# Antibody variants against the arsenical resistance repressor ArsD

A lysine in a loop of ArsD, modelled against a tryptophan and two aspartates of the starting antibody Fv, was the most distinctive residue of the site. The target was the arsenical resistance operon trans-acting repressor from Verrucomicrobiota. The heavy chain (HC) covered the lysine's loop, while the light chain (LC) lay mainly across neighbouring helices.

Target sequence: MKTIQVYDPAMCCSTGICGTNVDPDLVNFAAMLSQLSGQGVKVERQNLGQQPMAFAQNPAVKDALQKEGTAVLPLIFLDGEIYMKGRYPNHDERPAFFRAALGIKEEAAS

Starting Fv: VH: QVQLVQSGAEVKKPGASVKVSCKASGYTFTKNWMHWVRQAPGQGLEWMGYIDPDDGETKYNEKFRGKATMTSDTSASTAYMELSSLRSDDTAVYYCARVSSLKTGVHYWGQGTTVTVSS VL: DIVMTQSPSTLSASVGDRVTITCKASQDILQLLAWYQQKPGKAPKLLISDASKLASGVPSRFSGSGSGTEFTLTISSLQPDDFATYFCQQDSNLSITFGQGTKLEIK

In silico complex, binder last:
Amino acid sequence: MKTIQVYDPAMCCSTGICGTNVDPDLVNFAAMLSQLSGQGVKVERQNLGQQPMAFAQNPAVKDALQKEGTAVLPLIFLDGEIYMKGRYPNHDERPAFFRAALGIKEEAAS
Amino acid sequence: QVQLVQSGAEVKKPGASVKVSCKASGYTFTKNWMHWVRQAPGQGLEWMGYIDPDDGETKYNEKFRGKATMTSDTSASTAYMELSSLRSDDTAVYYCARVSSLKTGVHYWGQGTTVTVSS
Amino acid sequence: DIVMTQSPSTLSASVGDRVTITCKASQDILQLLAWYQQKPGKAPKLLISDASKLASGVPSRFSGSGSGTEFTLTISSLQPDDFATYFCQQDSNLSITFGQGTKLEIK
């Protein structure tokens, strides 16, 4: 099983629900992370508004912010490598992320 | 094209062993797990386990631990599944199977190997 | 282990009927569910991945839905080639489990 790190933008609350306009991808991603954590996957989330020092202390996050600004958030890491940036995985993308986080070793036909 | 070609049908007596082969082509053999699935006559599908051909690590369904032994030969791009101490209830079709990292499900099946155990 | 339970076990229907087969998981498996068709003497054929994604070459009369613990396979207008056994399958926990199967028979 792998480690997941998520660096969230400041405009979202720590629950991933912002105002009255709920982002379904954010809500479903949070639910998926909860399930992976229940299976023993390590999940770490940092919010720019809540934990700004964590962003400065991660060289890959700091570099991405310097180059692309806050539009690069969310930054999603799998075992310390950037998996996705600028958005949360949608319905079509969450299953592949889930399998990768569990450490399933498979590749598409070459 | 991805292809999984299995060894031919086997007829065995109780107490014997059998080794089924699955030759893979059309992909990098060491970069995918190889799964084994059995189907007894008139029954459903049962997952038996997988082998990672890269390092030889295996995971078995507990029902088949001690009964099945999964191995591979990377130089021949071939996975093997050996059944020991055969009984009549080991009579089944045995499939090798490859899943996708992108989507749920077995996307490639071998043609199946029928193992018949009779006295 | 995650137990997959299909209903019904046997279904009788006529050509042109709309049929639905259900699959229940003993715990939440998200959308990590596949459906298969199997005819006698042949390996299973993948129909649906990730609960709702139609596999390549599968007719559009097949569709899948559901998430969490309850899933359905629907055939909108049954054809003669569709009489077979259908299985669901999950792989949400590094193990694979199959439903017990649903035999779809001609009425």

All structures and effects on binding were computed predictions, not measurements. Antibody residues are labelled HC or LC, and unlabelled residues belong to ArsD. Numbering is sequential along each chain.

## 1. HC Trp33

With tyrosine in place of HC Trp33, predicted binding held about steady versus the start. Tryptophan had rested against Gly103, Ile104 and Lys105. The smaller ring gave up Gly103, kept the other two contacts and added a hydrogen bond to the Lys105 backbone, possibly an even trade. Tryptophan was retained.

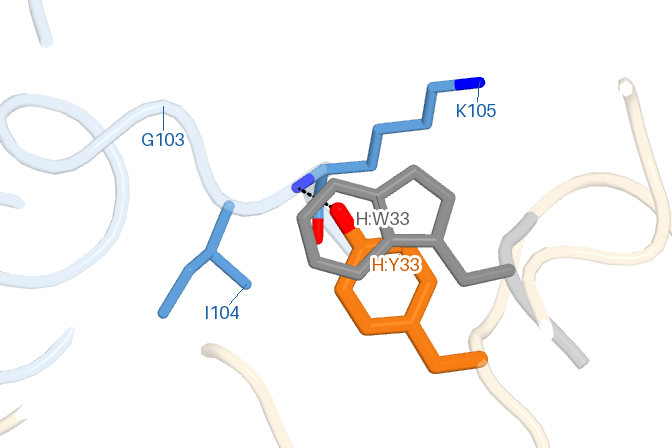
Tyrosine (orange) in place of HC Trp33 (gray), with target Gly103, Ile104 and Lys105 (blue). Dashes in these pictures mark polar contacts in a single prediction; the text goes by what most predictions agree on, which may be fewer bonds.

## 2. HC Leu102

With threonine in place of HC Leu102, modelled affinity moved upward. Leucine had hydrogen-bonded to Arg99 through its backbone, whereas threonine sat against Ala96. A short, branched side chain may have fitted this helix surface more closely. The variant became the best design so far.

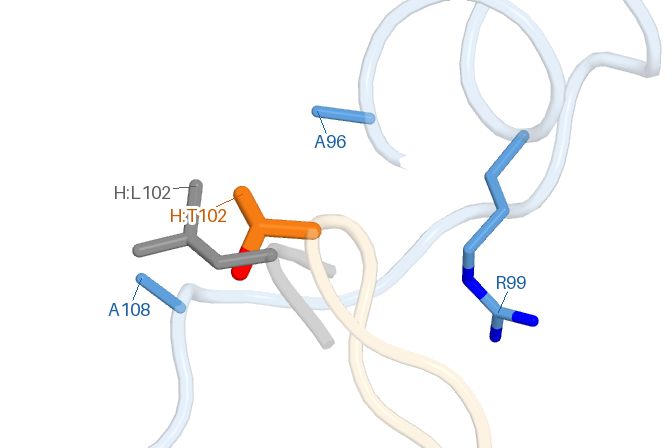
Threonine in place of HC Leu102, with target Ala96, Arg99 and Ala108.

## 3. LC Asn93

The variant with phenylalanine in place of LC Asn93 was predicted to bind far more weakly than the best design so far. Asparagine had only grazed Gln39 and Leu102, contacts too slight to explain the loss. The variant could not be placed reliably on ArsD and was dropped.

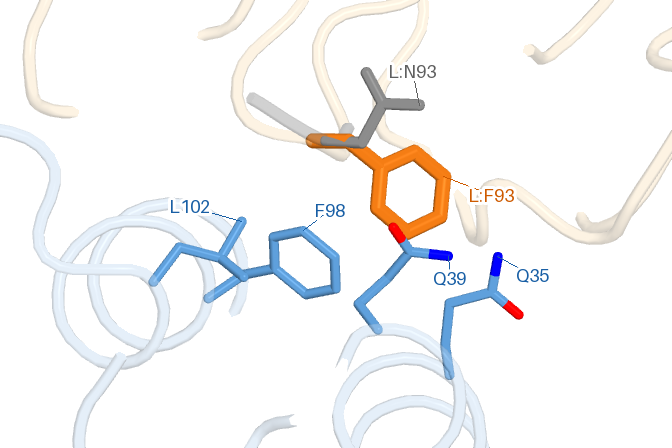
Phenylalanine in place of LC Asn93, with target Gln35, Gln39, Phe98 and Leu102.

## 4. HC Asn32, Val99 and Thr102

With tyrosine in place of HC Asn32, glutamine in place of HC Val99 and tyrosine in place of HC Thr102, computed affinity decreased. The asparagine had lain against Glu106 and Glu107, hydrogen-bonding to the latter's backbone. The valine had brushed Arg99, Ile104 and Glu106, and the threonine had met Ala96. Three larger side chains may have crowded the interface, but the new geometry was uncertain and no single mutation could be blamed. None was kept.

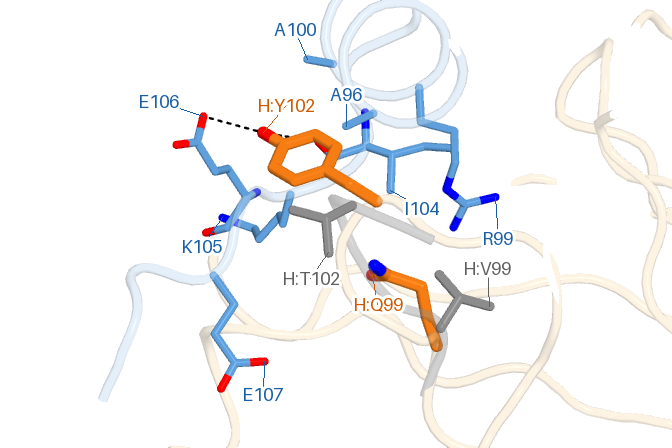
Tyrosine in place of HC Thr102 and glutamine in place of HC Val99, with target Ala96, Arg99, Ile104 and Glu106.

## 5. HC Asn32, HC Trp33 and LC Gln31

With phenylalanine in place of HC Asn32, aspartate in place of HC Trp33 and glutamate in place of LC Gln31, predicted binding deteriorated sharply. The original HC pair had spanned Gly103 to Glu107, while the glutamine had touched Pro95 and hydrogen-bonded to the His91 backbone. No dependable complex emerged. Losing a large ring and two amide hydrogen-bond donors could each have contributed, and the set was rejected.

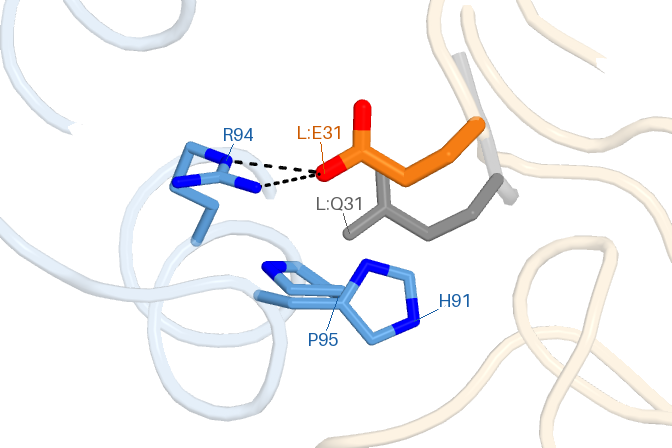
Glutamate in place of LC Gln31, with target His91, Arg94 and Pro95.

## 6. LC Asn93

Leucine in place of LC Asn93 moved expected affinity steeply downward. Asparagine's faint contacts with Gln39 and Leu102 offered little explanation, and leucine's position was unresolved. Since both leucine and phenylalanine fared poorly, the antibody loop may have depended on the polar amide, which was retained.

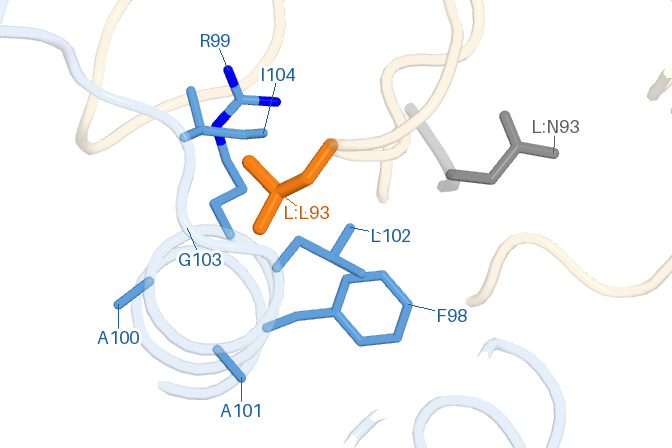
Leucine in place of LC Asn93, laid onto the earlier design's pose, with target Phe98 through Ile104.

## 7. LC Asp50

The variant with threonine in place of LC Asp50 was computed to bind much more weakly. Aspartate had rested on Pro95 and, in the starting design, had also formed a salt bridge with Arg99. Its negative charge may have suited this region, although the variant gave no trustworthy structure to confirm that. Aspartate stayed.

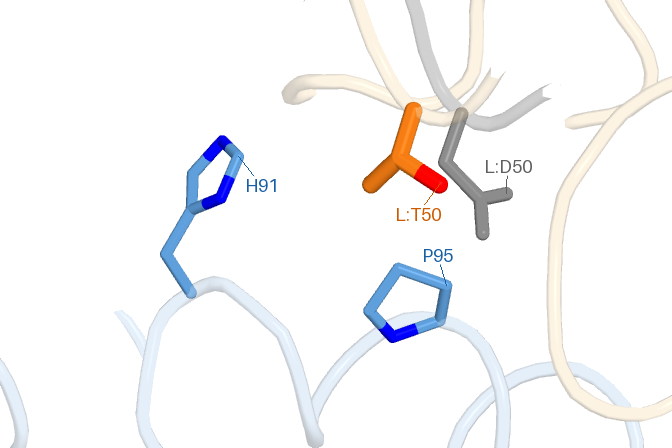
Threonine in place of LC Asp50, with target His91 and Pro95.

## 8. HC Tyr108, LC Leu30 and LC Ser92

With proline in place of HC Tyr108, methionine in place of LC Leu30 and glycine in place of LC Ser92, predicted affinity decreased. The tyrosine had made no consistent target contact. The leucine had covered Met32, Gln35 and Phe98, and the serine had touched Phe98 and bonded to Gln39 through its backbone. Proline and glycine can alter loop shape, but the binding mode was uncertain and the effects inseparable. All three mutations were discarded.

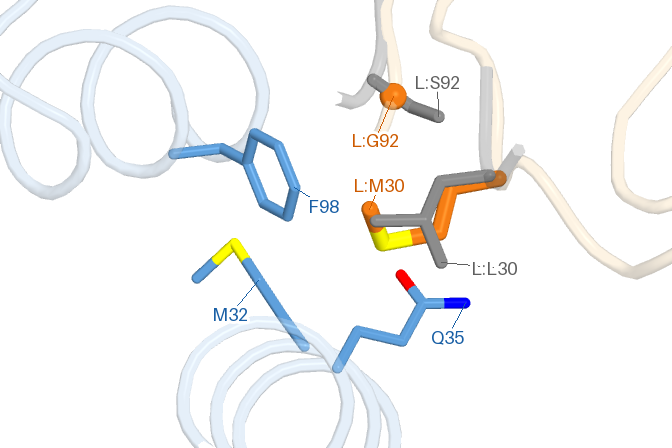
Methionine in place of LC Leu30 and glycine in place of LC Ser92, with target Met32, Gln35 and Phe98.

## 9. HC Ser101

With tryptophan in place of HC Ser101, modelled binding deteriorated versus the best design so far. Serine had contacted Glu106 and hydrogen-bonded to its backbone. Tryptophan reached Ala100, Glu106 and Glu107 but lacked that bond. Elsewhere, LC Leu30 met Ala31 and the LC Ser92 backbone bonded to Gln35. The added contacts apparently did not compensate for the small hydroxyl side chain, so serine remained.

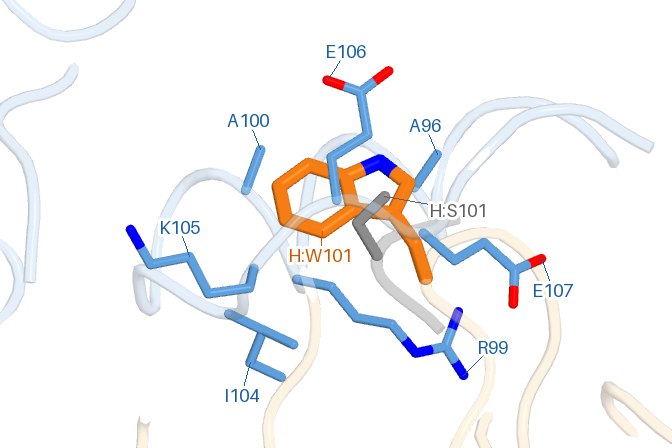
Tryptophan in place of HC Ser101, with target Arg99, Ala100, Glu106 and Glu107.

## 10. LC Ser92

Tyrosine in place of LC Ser92 moved predicted affinity strongly upward. It preserved serine's Phe98 contact and backbone hydrogen bond to Gln39 while also lying against Gln35 and Gln39. New hydrogen bonds linked the HC Thr30 backbone to Lys105, HC Ser101 to Glu106 and LC Asp28 to Gln35. Broader coverage of the helix probably helped in this background. The variant became the best design so far.

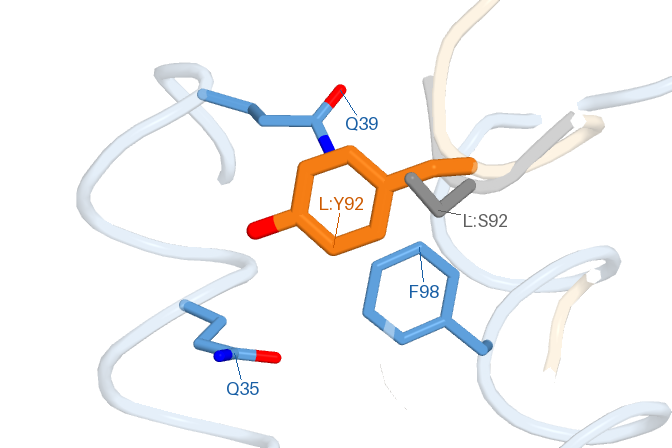
Tyrosine in place of LC Ser92, with target Gln35, Gln39 and Phe98.

## 11. LC Leu32

The variant with phenylalanine in place of LC Leu32 was expected to bind far more weakly. The ring kept leucine's contacts with Pro95 and Phe98 and added Met32, while LC Gln31 bonded to Arg94 and LC Lys53 paired with Asp92. However, HC Thr30 lost its bond to Lys105, and HC Lys31 and HC Asn32 lost theirs to Glu107. In this background, the extra bulk may have shifted the Fv at the heavy chain's expense. The variant was set aside.

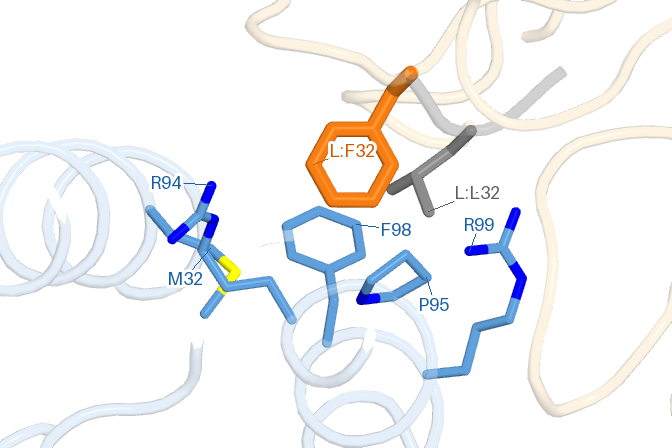
Phenylalanine in place of LC Leu32, with target Met32, Arg94, Pro95 and Phe98.

## 12. LC Asn93

With serine in place of LC Asn93, computed affinity decreased. Serine still skimmed Gln39 but no longer reached Leu102, and HC Thr28 gained a hydrogen bond to Glu107. These small changes did not explain the result. Polarity alone seemed insufficient here, and asparagine was kept.

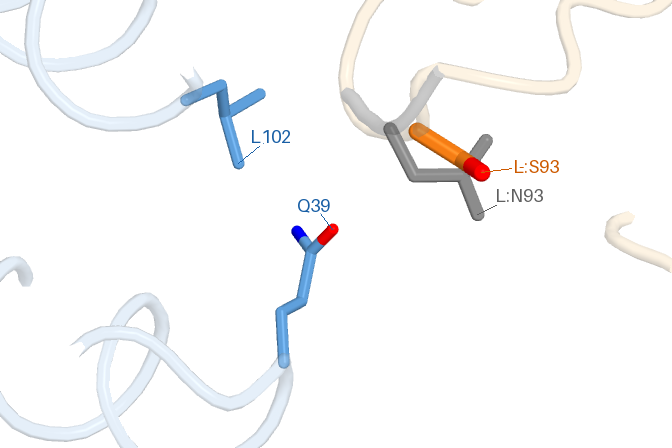
Serine in place of LC Asn93, with target Gln39 and Leu102.

## 13. HC Lys31, HC Trp33 and LC Leu94

With histidine in place of HC Lys31, glutamate in place of HC Trp33 and isoleucine in place of LC Leu94, predicted binding deteriorated greatly. The lysine had formed a salt bridge with Glu107, the tryptophan had covered Gly103 to Lys105, and the leucine had met Ile104. Lost charge pairing and aromatic packing were plausible causes, but neither was isolated and the complex could not be modelled reliably. The set was dropped.

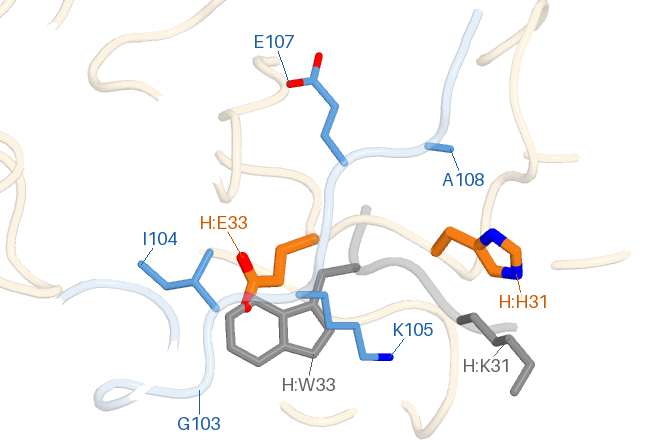
Glutamate in place of HC Trp33 and histidine in place of HC Lys31, with target Gly103, Ile104, Lys105 and Glu107.

## 14. HC Asn32, HC Val99 and LC Asn93

Tyrosine in place of HC Asn32, leucine in place of HC Val99 and serine in place of LC Asn93 together moved modelled affinity far downward. HC Asn32 had touched Glu106 and bonded to the Glu107 backbone, whereas the other two had made only glancing contacts. The serine had been unfavourable alone, so the larger loss suggested a further cost from the HC pair. The new contacts were indeterminate, and nothing was carried forward.

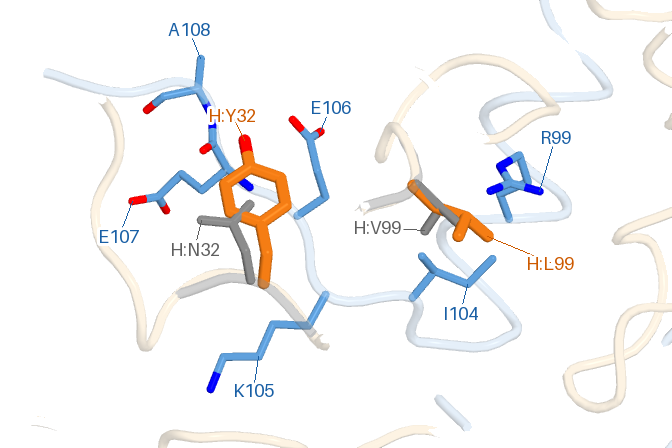
Tyrosine in place of HC Asn32 and leucine in place of HC Val99, laid onto the earlier design's pose, with target Arg99 and Ile104 through Ala108.

## 15. HC Asp54

The variant with glutamate in place of HC Asp54 was predicted to bind about as well as the best design so far. Both acids formed a salt bridge with Lys105, whose flexible side chain presumably accommodated the extra methylene. The variant was not adopted.

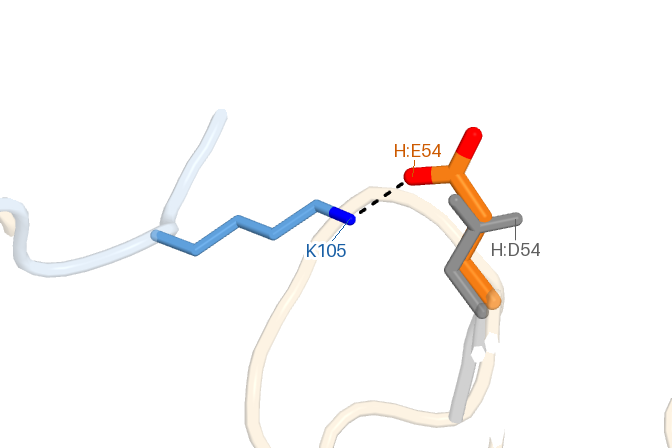
Glutamate in place of HC Asp54, with target Lys105.

## 16. HC Thr102

With serine in place of HC Thr102, expected affinity decreased. Threonine had sat against Ala96, but serine only brushed Pro95, Ala96 and Arg99. Together with the leucine comparison, this suggested that threonine's methyl group supplied about enough bulk to meet the helix. Threonine stayed.

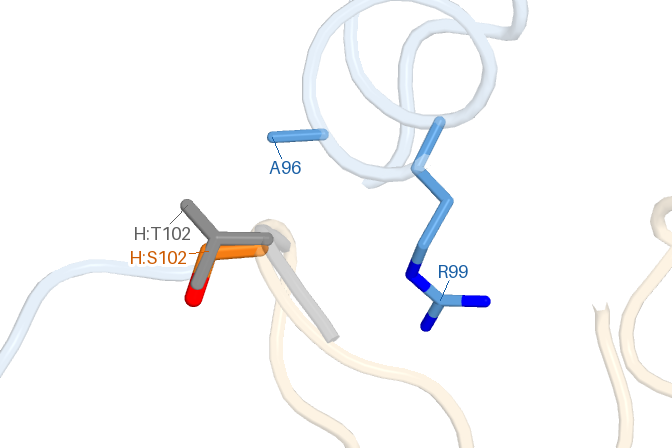
Serine in place of HC Thr102, with target Ala96 and Arg99.

## 17. HC Arg98

With tyrosine in place of HC Arg98, computed binding deteriorated severely. Arginine had formed a salt bridge with Glu106, whereas the neutral tyrosine merely grazed Glu107. HC Lys31 and HC Asn32 also lost their bonds to Glu107, and HC Trp33 its backbone bond to Lys105. The charge pair probably helped position the whole target loop, and arginine was retained.

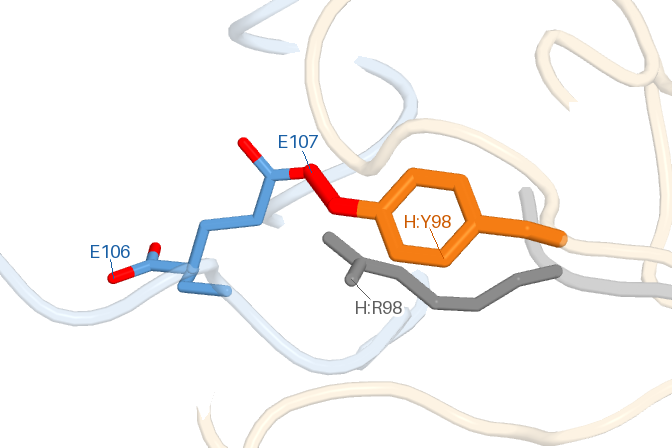
Tyrosine in place of HC Arg98, with target Glu106 and Glu107.

## 18. HC Asp54, LC Leu32 and LC Tyr92

With glutamate in place of HC Asp54, phenylalanine in place of LC Leu32 and serine in place of LC Tyr92, predicted affinity moved upward. Glutamate maintained the Lys105 salt bridge, and phenylalanine the contacts with Pro95 and Phe98. Serine gave up tyrosine's packing but kept the backbone bond to Gln39. HC Thr28 and HC Asn32 gained contacts with Glu107, and the LC Asp28 backbone bonded to Gln35. HC Ser101 lost its hydrogen bonds to Glu106, as did HC Lys103 its bond to Arg99.

LC Phe32 had been strongly unfavourable alongside LC Tyr92. Both positions could reach Phe98, so there may have been room for only one ring, although a contribution from the glutamate could not be excluded. All three mutations were kept.

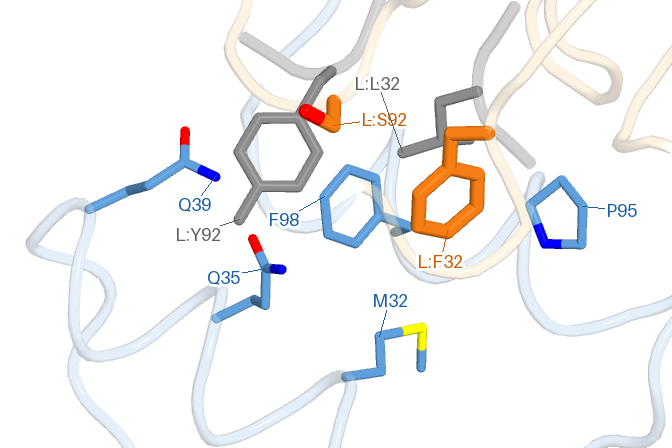
Serine in place of LC Tyr92 and phenylalanine in place of LC Leu32, with target Met32, Gln35, Gln39, Pro95 and Phe98.

## The resulting design

Variant 18 was the best overall, with a confidently modelled interface and far stronger predicted binding than the start. It differed from the starting Fv at HC Glu54, HC Thr102 and LC Phe32.

Final Fv: VH: QVQLVQSGAEVKKPGASVKVSCKASGYTFTKNWMHWVRQAPGQGLEWMGYIDPEDGETKYNEKFRGKATMTSDTSASTAYMELSSLRSDDTAVYYCARVSSTKTGVHYWGQGTTVTVSS VL: DIVMTQSPSTLSASVGDRVTITCKASQDILQFLAWYQQKPGKAPKLLISDASKLASGVPSRFSGSGSGTEFTLTISSLQPDDFATYFCQQDSNLSITFGQGTKLEIK

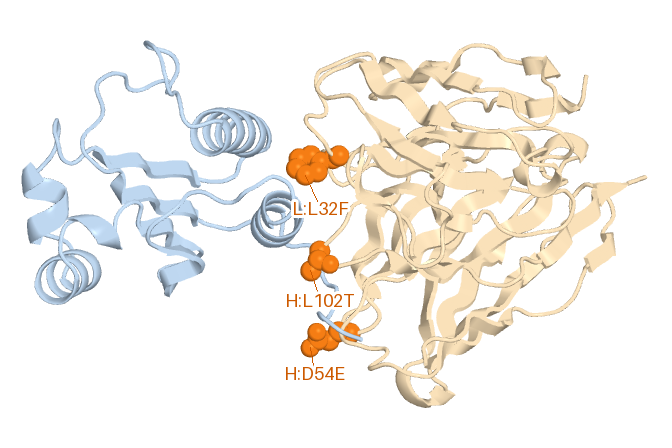
The final complex, with ArsD in pale blue, the Fv in pale orange and side chains that differ from the start as orange spheres.

## What ArsD wants from a binder

Along the Gly103 to Glu107 loop, the predictions favoured complementary charges and an aromatic surface. HC Asp52 and either acid at HC position 54 paired with Lys105, HC Arg98 paired with Glu106, and tryptophan or tyrosine served at HC position 33. Compact polar residues were preferred nearby: HC Ser101 at Glu106, HC Thr102 at Ala96 and, judging only from combined mutations, HC Asn32 at Glu107.

On the helices, the favoured designs placed one aromatic ring near Phe98, from LC position 32 or 92, with hydrophobic support from LC Leu30 and LC Leu94. They also kept LC Asp50 and LC Asn93, despite those residues' modest contacts.

The predictions argued against rings at both LC positions together, tryptophan at HC position 101, and the tested replacements of HC Arg98, LC Asp50 and LC Asn93. Acids at HC position 33 also warranted caution, having appeared only in combinations with much weaker predicted binding.